The target is a bacterial HEPN domain-containing protein, possibly just one domain of it.

Target sequence: MIVKKHISRTLKDLDNRYNGAMHCSSIDESIYYSKLAILEYCGWIEEAFDNIVRRAVKGKLRSQPYKQMLETSVIGNNHGFQYKENFRPMLTRAIGIVAMEKLEKELDKSGNITILISELEAVKRDRDSAAHTWAQNATRTYPSPSITRSRLEKIHPIAKEIYSYVTKL

Its binding site is mostly helical, taking in the stretches from His6 to Arg17 and Glu29 to Asp50, along with a patch from Arg127 to the loop residue Trp134. The binder is an 83-residue helical miniprotein.

Starting binder: MKEDLEFALELIDRMLKRLDRGRFDPARFALLVEFSLLSLGLPDHVASKVASKIRKKDGTISKDTKKKILNKLRDKLKKKIKS

In silico complex, binder last:
Amino acid sequence: MIVKKHISRTLKDLDNRYNGAMHCSSIDESIYYSKLAILEYCGWIEEAFDNIVRRAVKGKLRSQPYKQMLETSVIGNNHGFQYKENFRPMLTRAIGIVAMEKLEKELDKSGNITILISELEAVKRDRDSAAHTWAQNATRTYPSPSITRSRLEKIHPIAKEIYSYVTKL
Amino acid sequence: MKEDLEFALELIDRMLKRLDRGRFDPARFALLVEFSLLSLGLPDHVASKVASKIRKKDGTISKDTKKKILNKLRDKLKKKIKS
């Protein structure tokens, strides 16, 4: 199951801290909360995708070497959360190209693949910007934690839909 | 102040759990170290310099060293919360 309770609480705490810092004119502090929210959310996305892959093979891998291969060669070799470059190849390694094509066809019926790709691209841009802790760019802006909370609400149901699909394989 | 220290401590504990799972974001690590040092009262330029050094050296910092850094920060945050 793809759960958002923990990340929702973290992002809410960061949003409250951001708003408090803005109210007190602590702009530098508010920027740290925005960056932290982006990076915590990206971590949740990566965990959610890893859990979809684990669920897809649950009960189907019987030996410890193959369970280890899932964690190291399939999940551990993936570095990122973009759909086409990272998640689709990772899931395909676990379920095969035929099952992956069928999954995408089902997700296409809801239009959720297009939404997922768009949201992951936007979050990647935010993550790449947020990775600079000391960069001097006067025009650099970061989404407030409330924007990141809104992104979570868009992605979570799509992640649940994919999770539900892989349980049926 | 005390709320900031407790929040930094919570984030450190989560980072320690993620480090054990083998998946890690070097930018998140560096930013967490910076925020923790600021919460401990270090000057902005010191915290920023440490975070910048961590980012530049991420490929050469072992998981054990990252754990030692996080545990040291956790201990310092706990002490400051008690004082």
């Amino acid at each position: 199951m793809i759960v958002k309770k923990h990340i929702s609480r973290t992002l809410k705490d960061l949003d409250n801290r951001y708003n408090g810092a803005m109210h007190c004119s602590s702009i530098d502090e508010s920027i740290y909360y925005s960056k932290l929210a982006i990076l915590e959310y990206c971590g949740w996305i990566e965990e959610a995708f890893d859990n979809i892959v684990r669920r897809a093979v649950k009960g189907k891998l019987r030996s410890q070497p193959y369970k280890q291969m899932l964690e190291t060669s399939v999940i551990g070799n993936n570095h990122g959360f973009q759909y086409k470059e990272n998640f689709r190849p990772m899931l395909t390694r676990a379920i095969g190209i035929v099952a992956m094509e069928k999954l995408e066809k089902e997700l296409d019926k809801s239009g959720n693949i297009t939404i997922l790709i768009s949201e992951l691209e936007a979050v990647k841009r935010d993550r790449d910007s947020a990775a600079h802790t000391w960069a001097q760019n006067a025009t650099r802006t970061y989404p407030s934690p409330s924007i990141t909370r809104s992104r979570l609400e868009k992605i979570h149901p799509i992640a649940k839909e994919i999770y539900s699909y892989v349980t049926k394989l | 102040m005390k709320e900031d220290l407790e929040f930094a401590l919570e984030l450190i504990d989560r980072m320690l759990k993620r480090l054990d799972r083998g998946r890690f974001d070097p930018a998140r690590f560096a930013l967490l170290v910076e925020f923790s040092l600021l919460s401990l009262g270090l000057p902005d330029h010191v915290a920023s310099k440490v975070a910048s050094k961590i980012r530049k050296k991420d490929g050469t910092i072992s998981k054990d060293t990252k754990k030692k850094i996080l545990n040291k920060l956790r201990d310092k945050l706990k002490k400051k919360i008690k004082s």

All structures and binding effects described here come from computation, and none was measured. Each mutant carries substitutions in the binder and is compared with the reference, the best design up to that point.

## Mutant 1: R14K and L31E

Following R14K and L31E, predicted binding is reduced, and the mutant has no reliable pose. In the reference, Arg14 in binder helix 1 hydrogen-bonds to target Thr10, while Leu31 in helix 2 rests against target Tyr32, Lys35, Leu36 and Leu39. Burying a carboxylate in that largely hydrophobic patch is probably costly, though the two substitutions are not separated here.

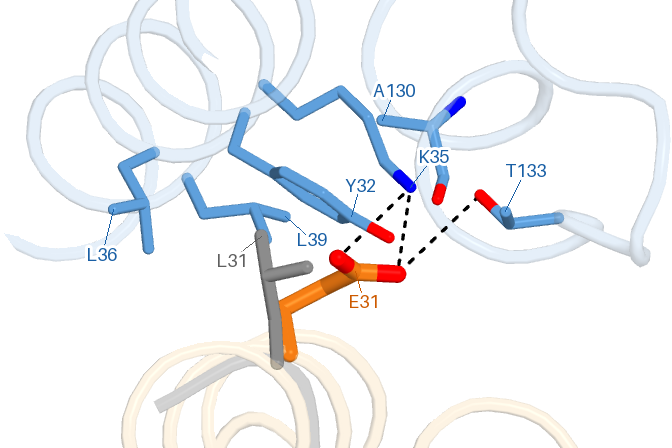
L31E near target Tyr32, Lys35, Leu36 and Leu39, with the old side chain gray, the new one orange and target residues blue. Throughout, dashed lines are the polar contacts of just the one model drawn; the text follows the consensus of the predictions, so the two can differ.

## Mutant 2: R18Q and A27S

Together, R18Q and A27S push predicted binding neither up nor down. Arg18 in binder helix 1 lies against target Gly43, whereas glutamine only grazes Gly43, Trp44 and Glu47. In helix 2, serine keeps the alanine's contact with target Ala131. Neither original side chain seems essential in this design.

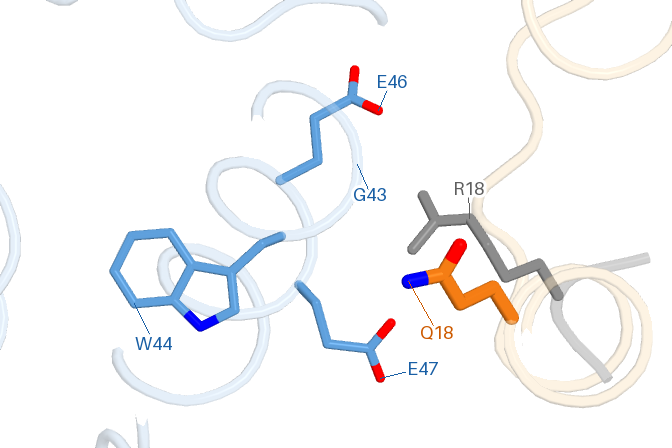
R18Q beside target Gly43, Trp44, Glu46 and Glu47.

## Mutant 3: R14K and S52M

Against the target, the R14K/S52M mutant is predicted to perform on par with the reference. Lysine gives up the hydrogen bond to target Thr10, while Met52 in binder helix 3 reaches target Trp134. A loss and a gain may cancel, but the apparent tolerance of lysine points to L31E as the likelier problem in mutant 1.

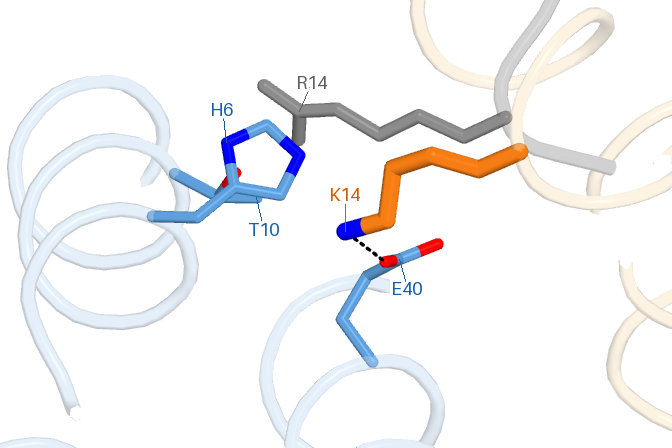
R14K with target His6, Thr10 and Glu40.

## Mutant 4: K56S

In silico, K56S should not alter affinity for the target. Neither lysine nor serine makes a lasting target contact from this position in binder helix 3. Binder Arg23 settles against target Asp50, already its salt-bridge partner, to no evident effect.

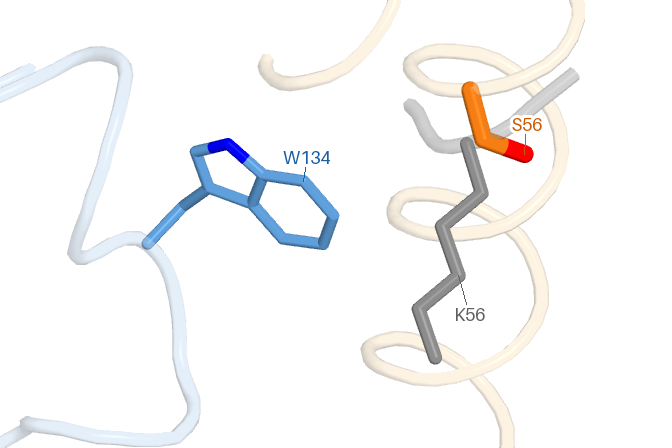
K56S shown with target Trp134.

## Mutant 5: R21E and L31Y

There is reason to expect that R21E with L31Y makes binding weaker, and the resulting pose is uncertain. Arg21 in binder helix 1 forms a salt bridge with target Glu47, which a glutamate would repel. Tyrosine may also be too bulky for the space Leu31 occupies beside target Leu36 and Leu39. Either could explain the loss.

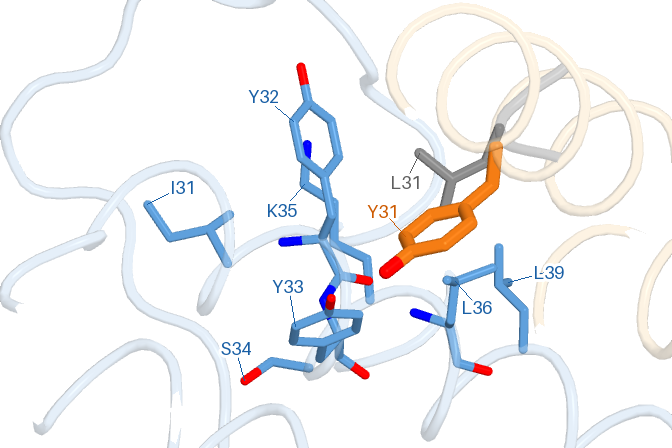
L31Y laid onto the earlier design's pose, near target Tyr32, Lys35, Leu36 and Leu39.

## Mutant 6: A27L and S52K

Swap in A27L and S52K, and the binder is predicted to bind much like the reference. Leucine extends the alanine's contact with target Ala131 to Leu39, Arg127 and Ala130, and lysine lies against target Trp134. Binder Leu31, however, loses target Leu36. The added bulk seems to redistribute packing without improving it.

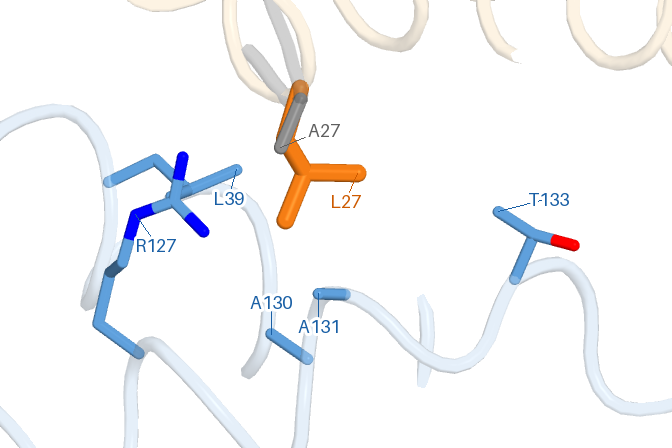
A27L among target Leu39, Arg127, Ala130, Ala131 and Thr133.

## Mutant 7: R55Y

Following R55Y, predicted binding is enhanced. Arg55 in binder helix 3 hydrogen-bonds to the backbone of target Ala131 and touches Thr133; tyrosine instead packs against Ala131 and Trp134. An aromatic ring plausibly suits this nonpolar surface better than a flexible, charged chain. Elsewhere, binder Ala27 reaches target Leu39, binder Ala30 reaches Trp134, and binder Arg23 pairs with target Glu46. R55Y is carried forward in the new reference.

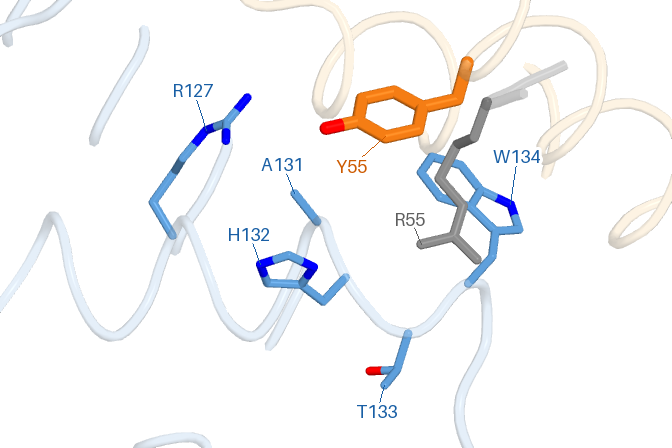
R55Y beside target Ala131, His132, Thr133 and Trp134.

## Mutant 8: D25Q

D25Q pushes predicted binding downward. Asp25, in the loop before binder helix 2, forms a salt bridge with target Arg127, which neutral glutamine trades for a hydrogen bond to target Glu46. Binder Arg23 also loses its bridge to Glu46, and binder Arg21 its packing against target Glu47. This single substitution suggests that the negative charge helps hold the loop in place.

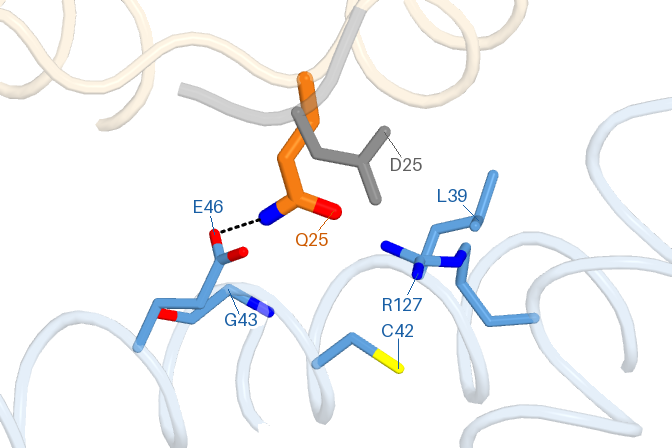
D25Q with target Glu46 and Arg127.

## Mutant 9: E10H and F35Q

The E10H/F35Q mutant is expected to perform worse than the reference. In binder helix 1, histidine removes a like-charge pairing with target Asp13 but only skims target His6 and Thr10. In helix 2, Phe35 packs against target Tyr33 and Leu36, whereas glutamine hardly reaches Tyr32 and Leu36. Lost hydrophobic packing is a likely cause, although E10H may contribute.

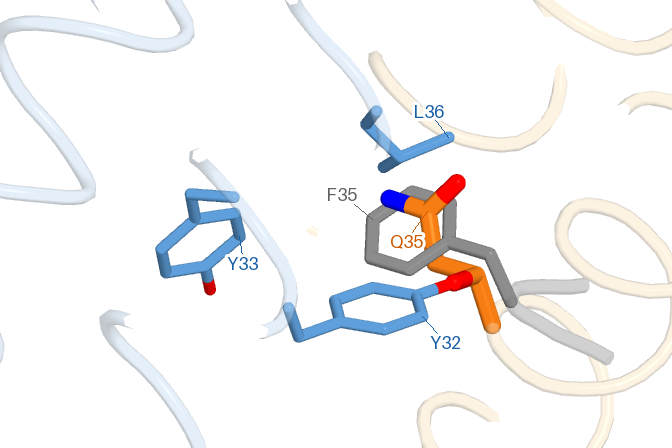
F35Q facing target Tyr32, Tyr33 and Leu36.

## Mutant 10: F7W and S52L

In silico, F7W with S52L should lower affinity sharply, and no dependable pose emerges. Phe7 in binder helix 1 fits against target Thr10, Asp13, Leu14 and Arg17, while binder Ser52 now touches target Trp134. Since methionine and lysine at position 52 appeared tolerable, an oversized tryptophan is the stronger suspect.

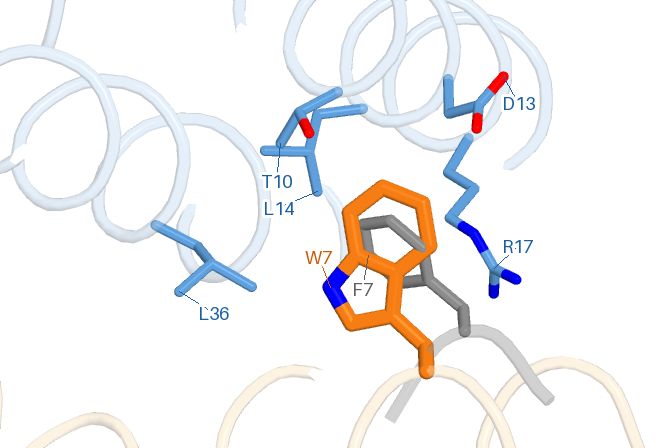
F7W near target Thr10, Asp13, Leu14 and Arg17.

## Mutant 11: D25Y and A27L

There is reason to expect that D25Y with A27L makes binding far weaker, with no trustworthy placement on the target. Tyrosine removes the charge that pairs with target Arg127, and leucine enlarges a residue already touching target Leu39 and Ala131. Mutants 6 and 8 make the loss of Asp25 the likelier culprit, perhaps compounded by crowding between two large neighbors.

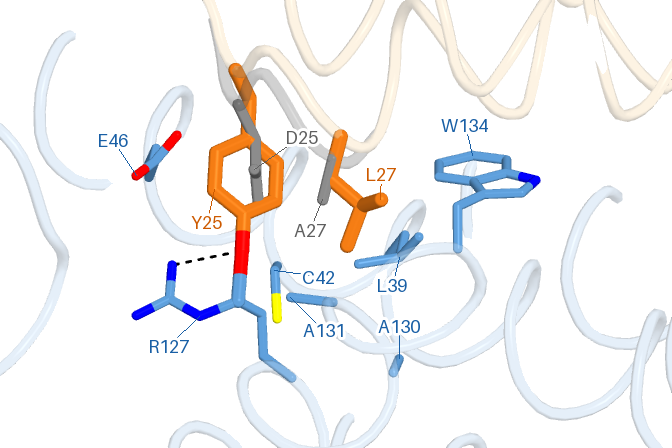
D25Y and A27L near target Leu39, Glu46, Arg127 and Ala131.

## Mutant 12: F7E and S48M

Swap in F7E and S48M, and the result is a much weaker predicted binder whose pose is unresolved. Glutamate replaces the phenylalanine's nonpolar packing with a negative charge beside target Asp13 and Leu14, a probable mismatch despite nearby Arg17. Ser48 in binder helix 3 only brushes target Trp134 and Ala135, and the effect of methionine there cannot be separated.

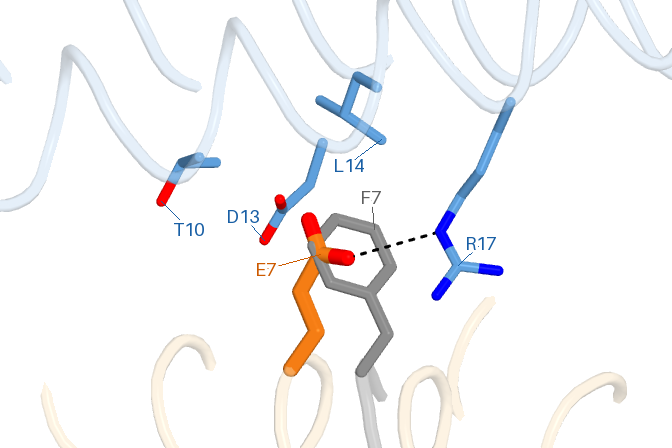
F7E near target Thr10, Asp13, Leu14 and Arg17.

## Mutant 13: R28H and L31V

Following R28H and L31V, predicted binding is greatly enhanced. In binder helix 2, histidine replaces the arginine's salt bridge to target Glu40 with a hydrogen bond and packs against both Leu39 and Glu40. Valine keeps the leucine's contacts with target Leu36, Leu39 and Trp134 but releases Tyr32 and Lys35. Binder Arg18 now pairs with Glu40, although a few other contacts go, including the hydrogen bond from binder Glu34 to Trp134.

Two smaller side chains may let the helix seat more comfortably, consistent with the result for tyrosine at position 31. Neither can take the credit alone, and both enter the reference.

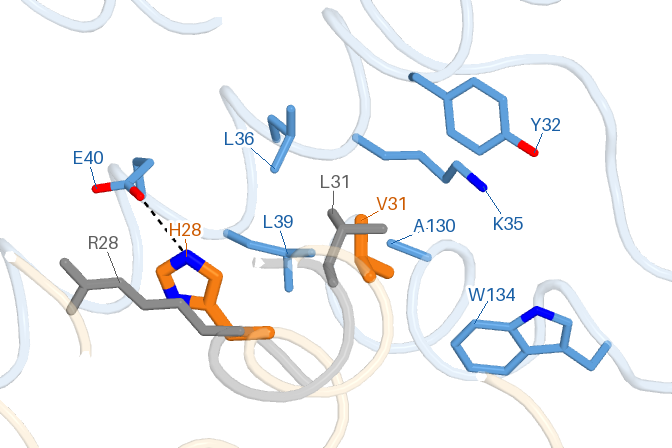
R28H and L31V with target Leu36, Leu39, Glu40 and Trp134.

## Mutant 14: L38V and S52Q

L38V and S52Q together push predicted binding upward. Valine in binder helix 2 still touches target Tyr32, and glutamine, like serine, lies against target Trp134. Binder Glu34 regains its hydrogen bond to Trp134, which may help, but the largely unchanged contacts do not clearly explain the gain. Both substitutions are kept.

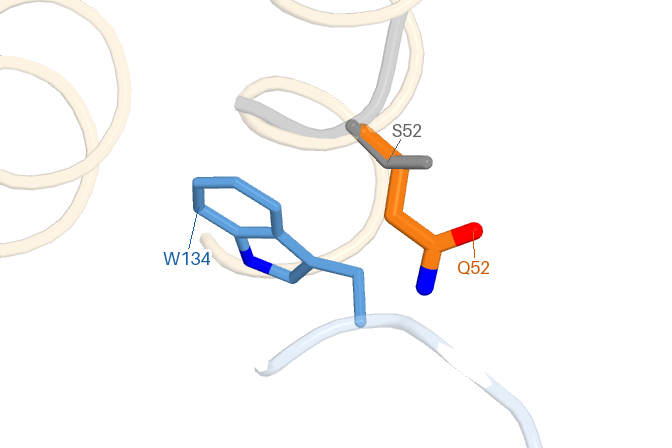
S52Q beside target Trp134.

## Mutant 15: A27G and H28F

The A27G/H28F mutant is predicted to perform far worse than the reference. Glycine loses most of the alanine's contact with target Ala131 and may destabilize binder helix 2. Phenylalanine packs against target Leu36, Leu39 and Glu40 but cannot hydrogen-bond to Glu40. Binder Val31 and Glu34 both let go of target Trp134. New contacts from binder Asp4 to target Tyr33 and from binder Tyr55 to target His132 evidently do not compensate.

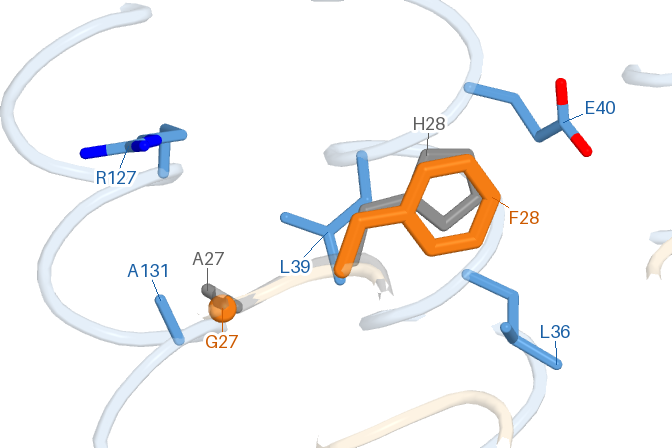
A27G and H28F near target Leu36, Leu39, Glu40 and Ala131.

## Mutant 16: D4S

In silico, D4S should leave affinity about where it is. Asp4 in binder helix 1 forms a salt bridge with target Arg17 but also sits near target Glu29. Serine makes only glancing contact with Arg17 and Tyr33, so the lost attraction and the relieved repulsion may balance.

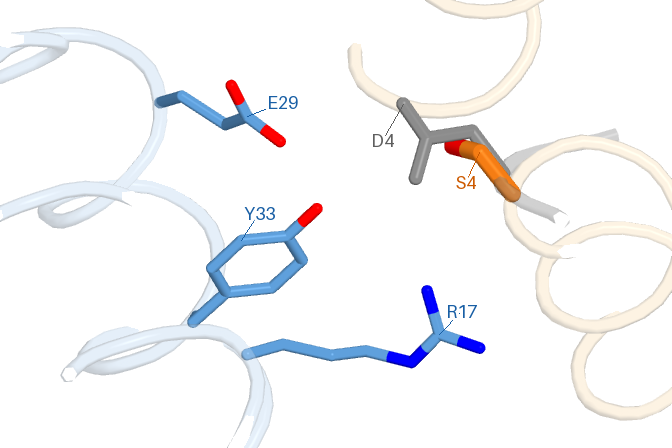
D4S with target Arg17, Glu29 and Tyr33.

## Mutant 17: F7I and A51G

There is reason to expect that F7I with A51G makes binding stronger. Isoleucine keeps the phenylalanine's packing against target Asp13 and Arg17 but drops Leu14, while glycine in binder helix 3 largely withdraws from target Trp134. The binder's N-terminus rearranges: Glu3 loses a backbone hydrogen bond to Arg17, Met1 meets target Asn16, and Lys2 forms a salt bridge with Asp13.

A compact hydrophobe at position 7 may permit this fit where tryptophan and glutamate would not, though A51G could share the effect. Both substitutions join the reference.

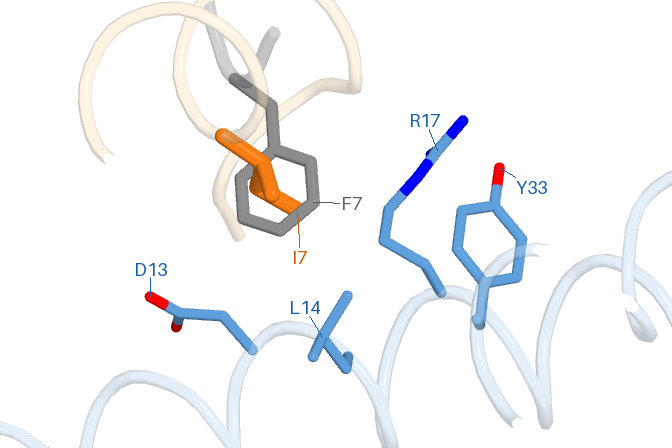
F7I facing target Asp13, Leu14, Arg17 and Tyr33.

## Mutant 18: D4E and H28M

Swap in D4E and H28M, and predicted binding ends up far weaker. Glutamate loses the aspartate's bonds to target Arg17 and Tyr33 while remaining near target Glu29, and the new contacts of binder Met1 and Lys2 disappear. Methionine packs against target Leu36, Leu39 and Glu40 but lacks the histidine's hydrogen bonds to Glu40 and the Leu39 backbone. As in mutant 15, nonpolar packing at position 28 seems a poor replacement, though neither mutant isolates it.

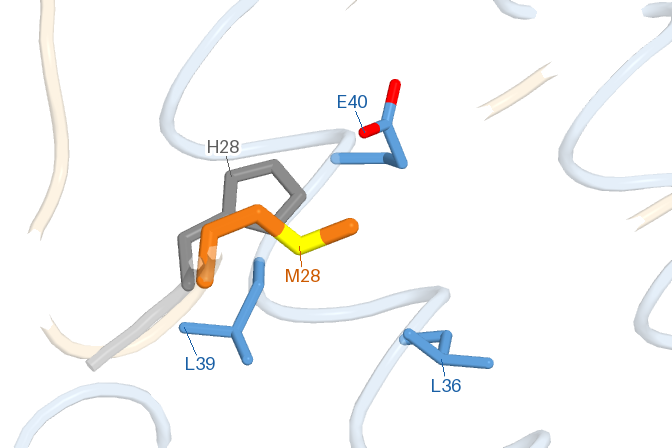
H28M against target Leu36, Leu39 and Glu40.

## What the target wants

The best design is mutant 17, which carries F7I, R28H, L31V, L38V, A51G, S52Q and R55Y. It is predicted to bind far better than the starting design, with a confidently modelled interface.

Final binder: MKEDLEIALELIDRMLKRLDRGRFDPAHFAVLVEFSLVSLGLPDHVASKVGQKIYKKDGTISKDTKKKILNKLRDKLKKKIKS

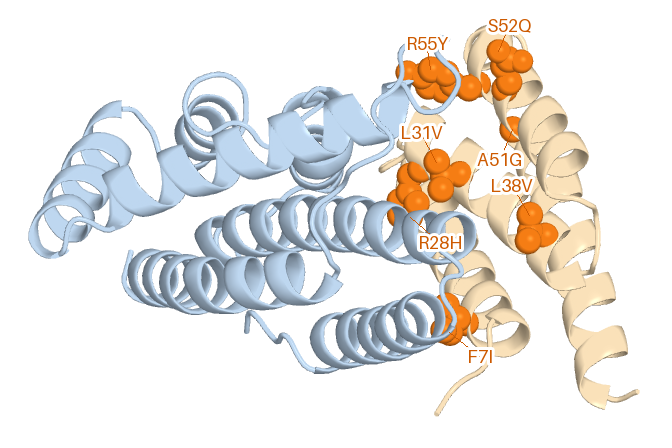
The final complex, with the target pale blue, the binder pale orange and side chains that differ from the start as orange spheres.

The predictions favor a hydrophobic center of well-matched size. Binder Leu11, Val31, Phe35 and Val38 cover the target surface formed by Tyr32, Tyr33, Leu36 and Leu39, while binder Ile7 rests against target Asp13 and Arg17. Compact, branched side chains fare best at binder positions 7 and 31, and an aromatic ring at position 55 suits target Trp134.

Around that center, the predictions favor specific polar partners. Binder position 28 does best with histidine, which both packs and hydrogen-bonds at target Glu40. Position 25 calls for a negative charge facing target Arg127, and binder arginines 14, 18, 21 and 23 complement target Glu40, Glu47 and Asp50. Binder position 56 appears permissive, and position 52 accepts several side chains.

The changes to avoid are acidic or oversized residues at binder positions 7 and 31, loss of the charge at 25, a purely nonpolar residue at 28, charge reversal at 21 and a small polar replacement for the ring at 35. Only the preferences at 25 and 55 rest on isolated substitutions; the others are inferred from contacts and paired changes.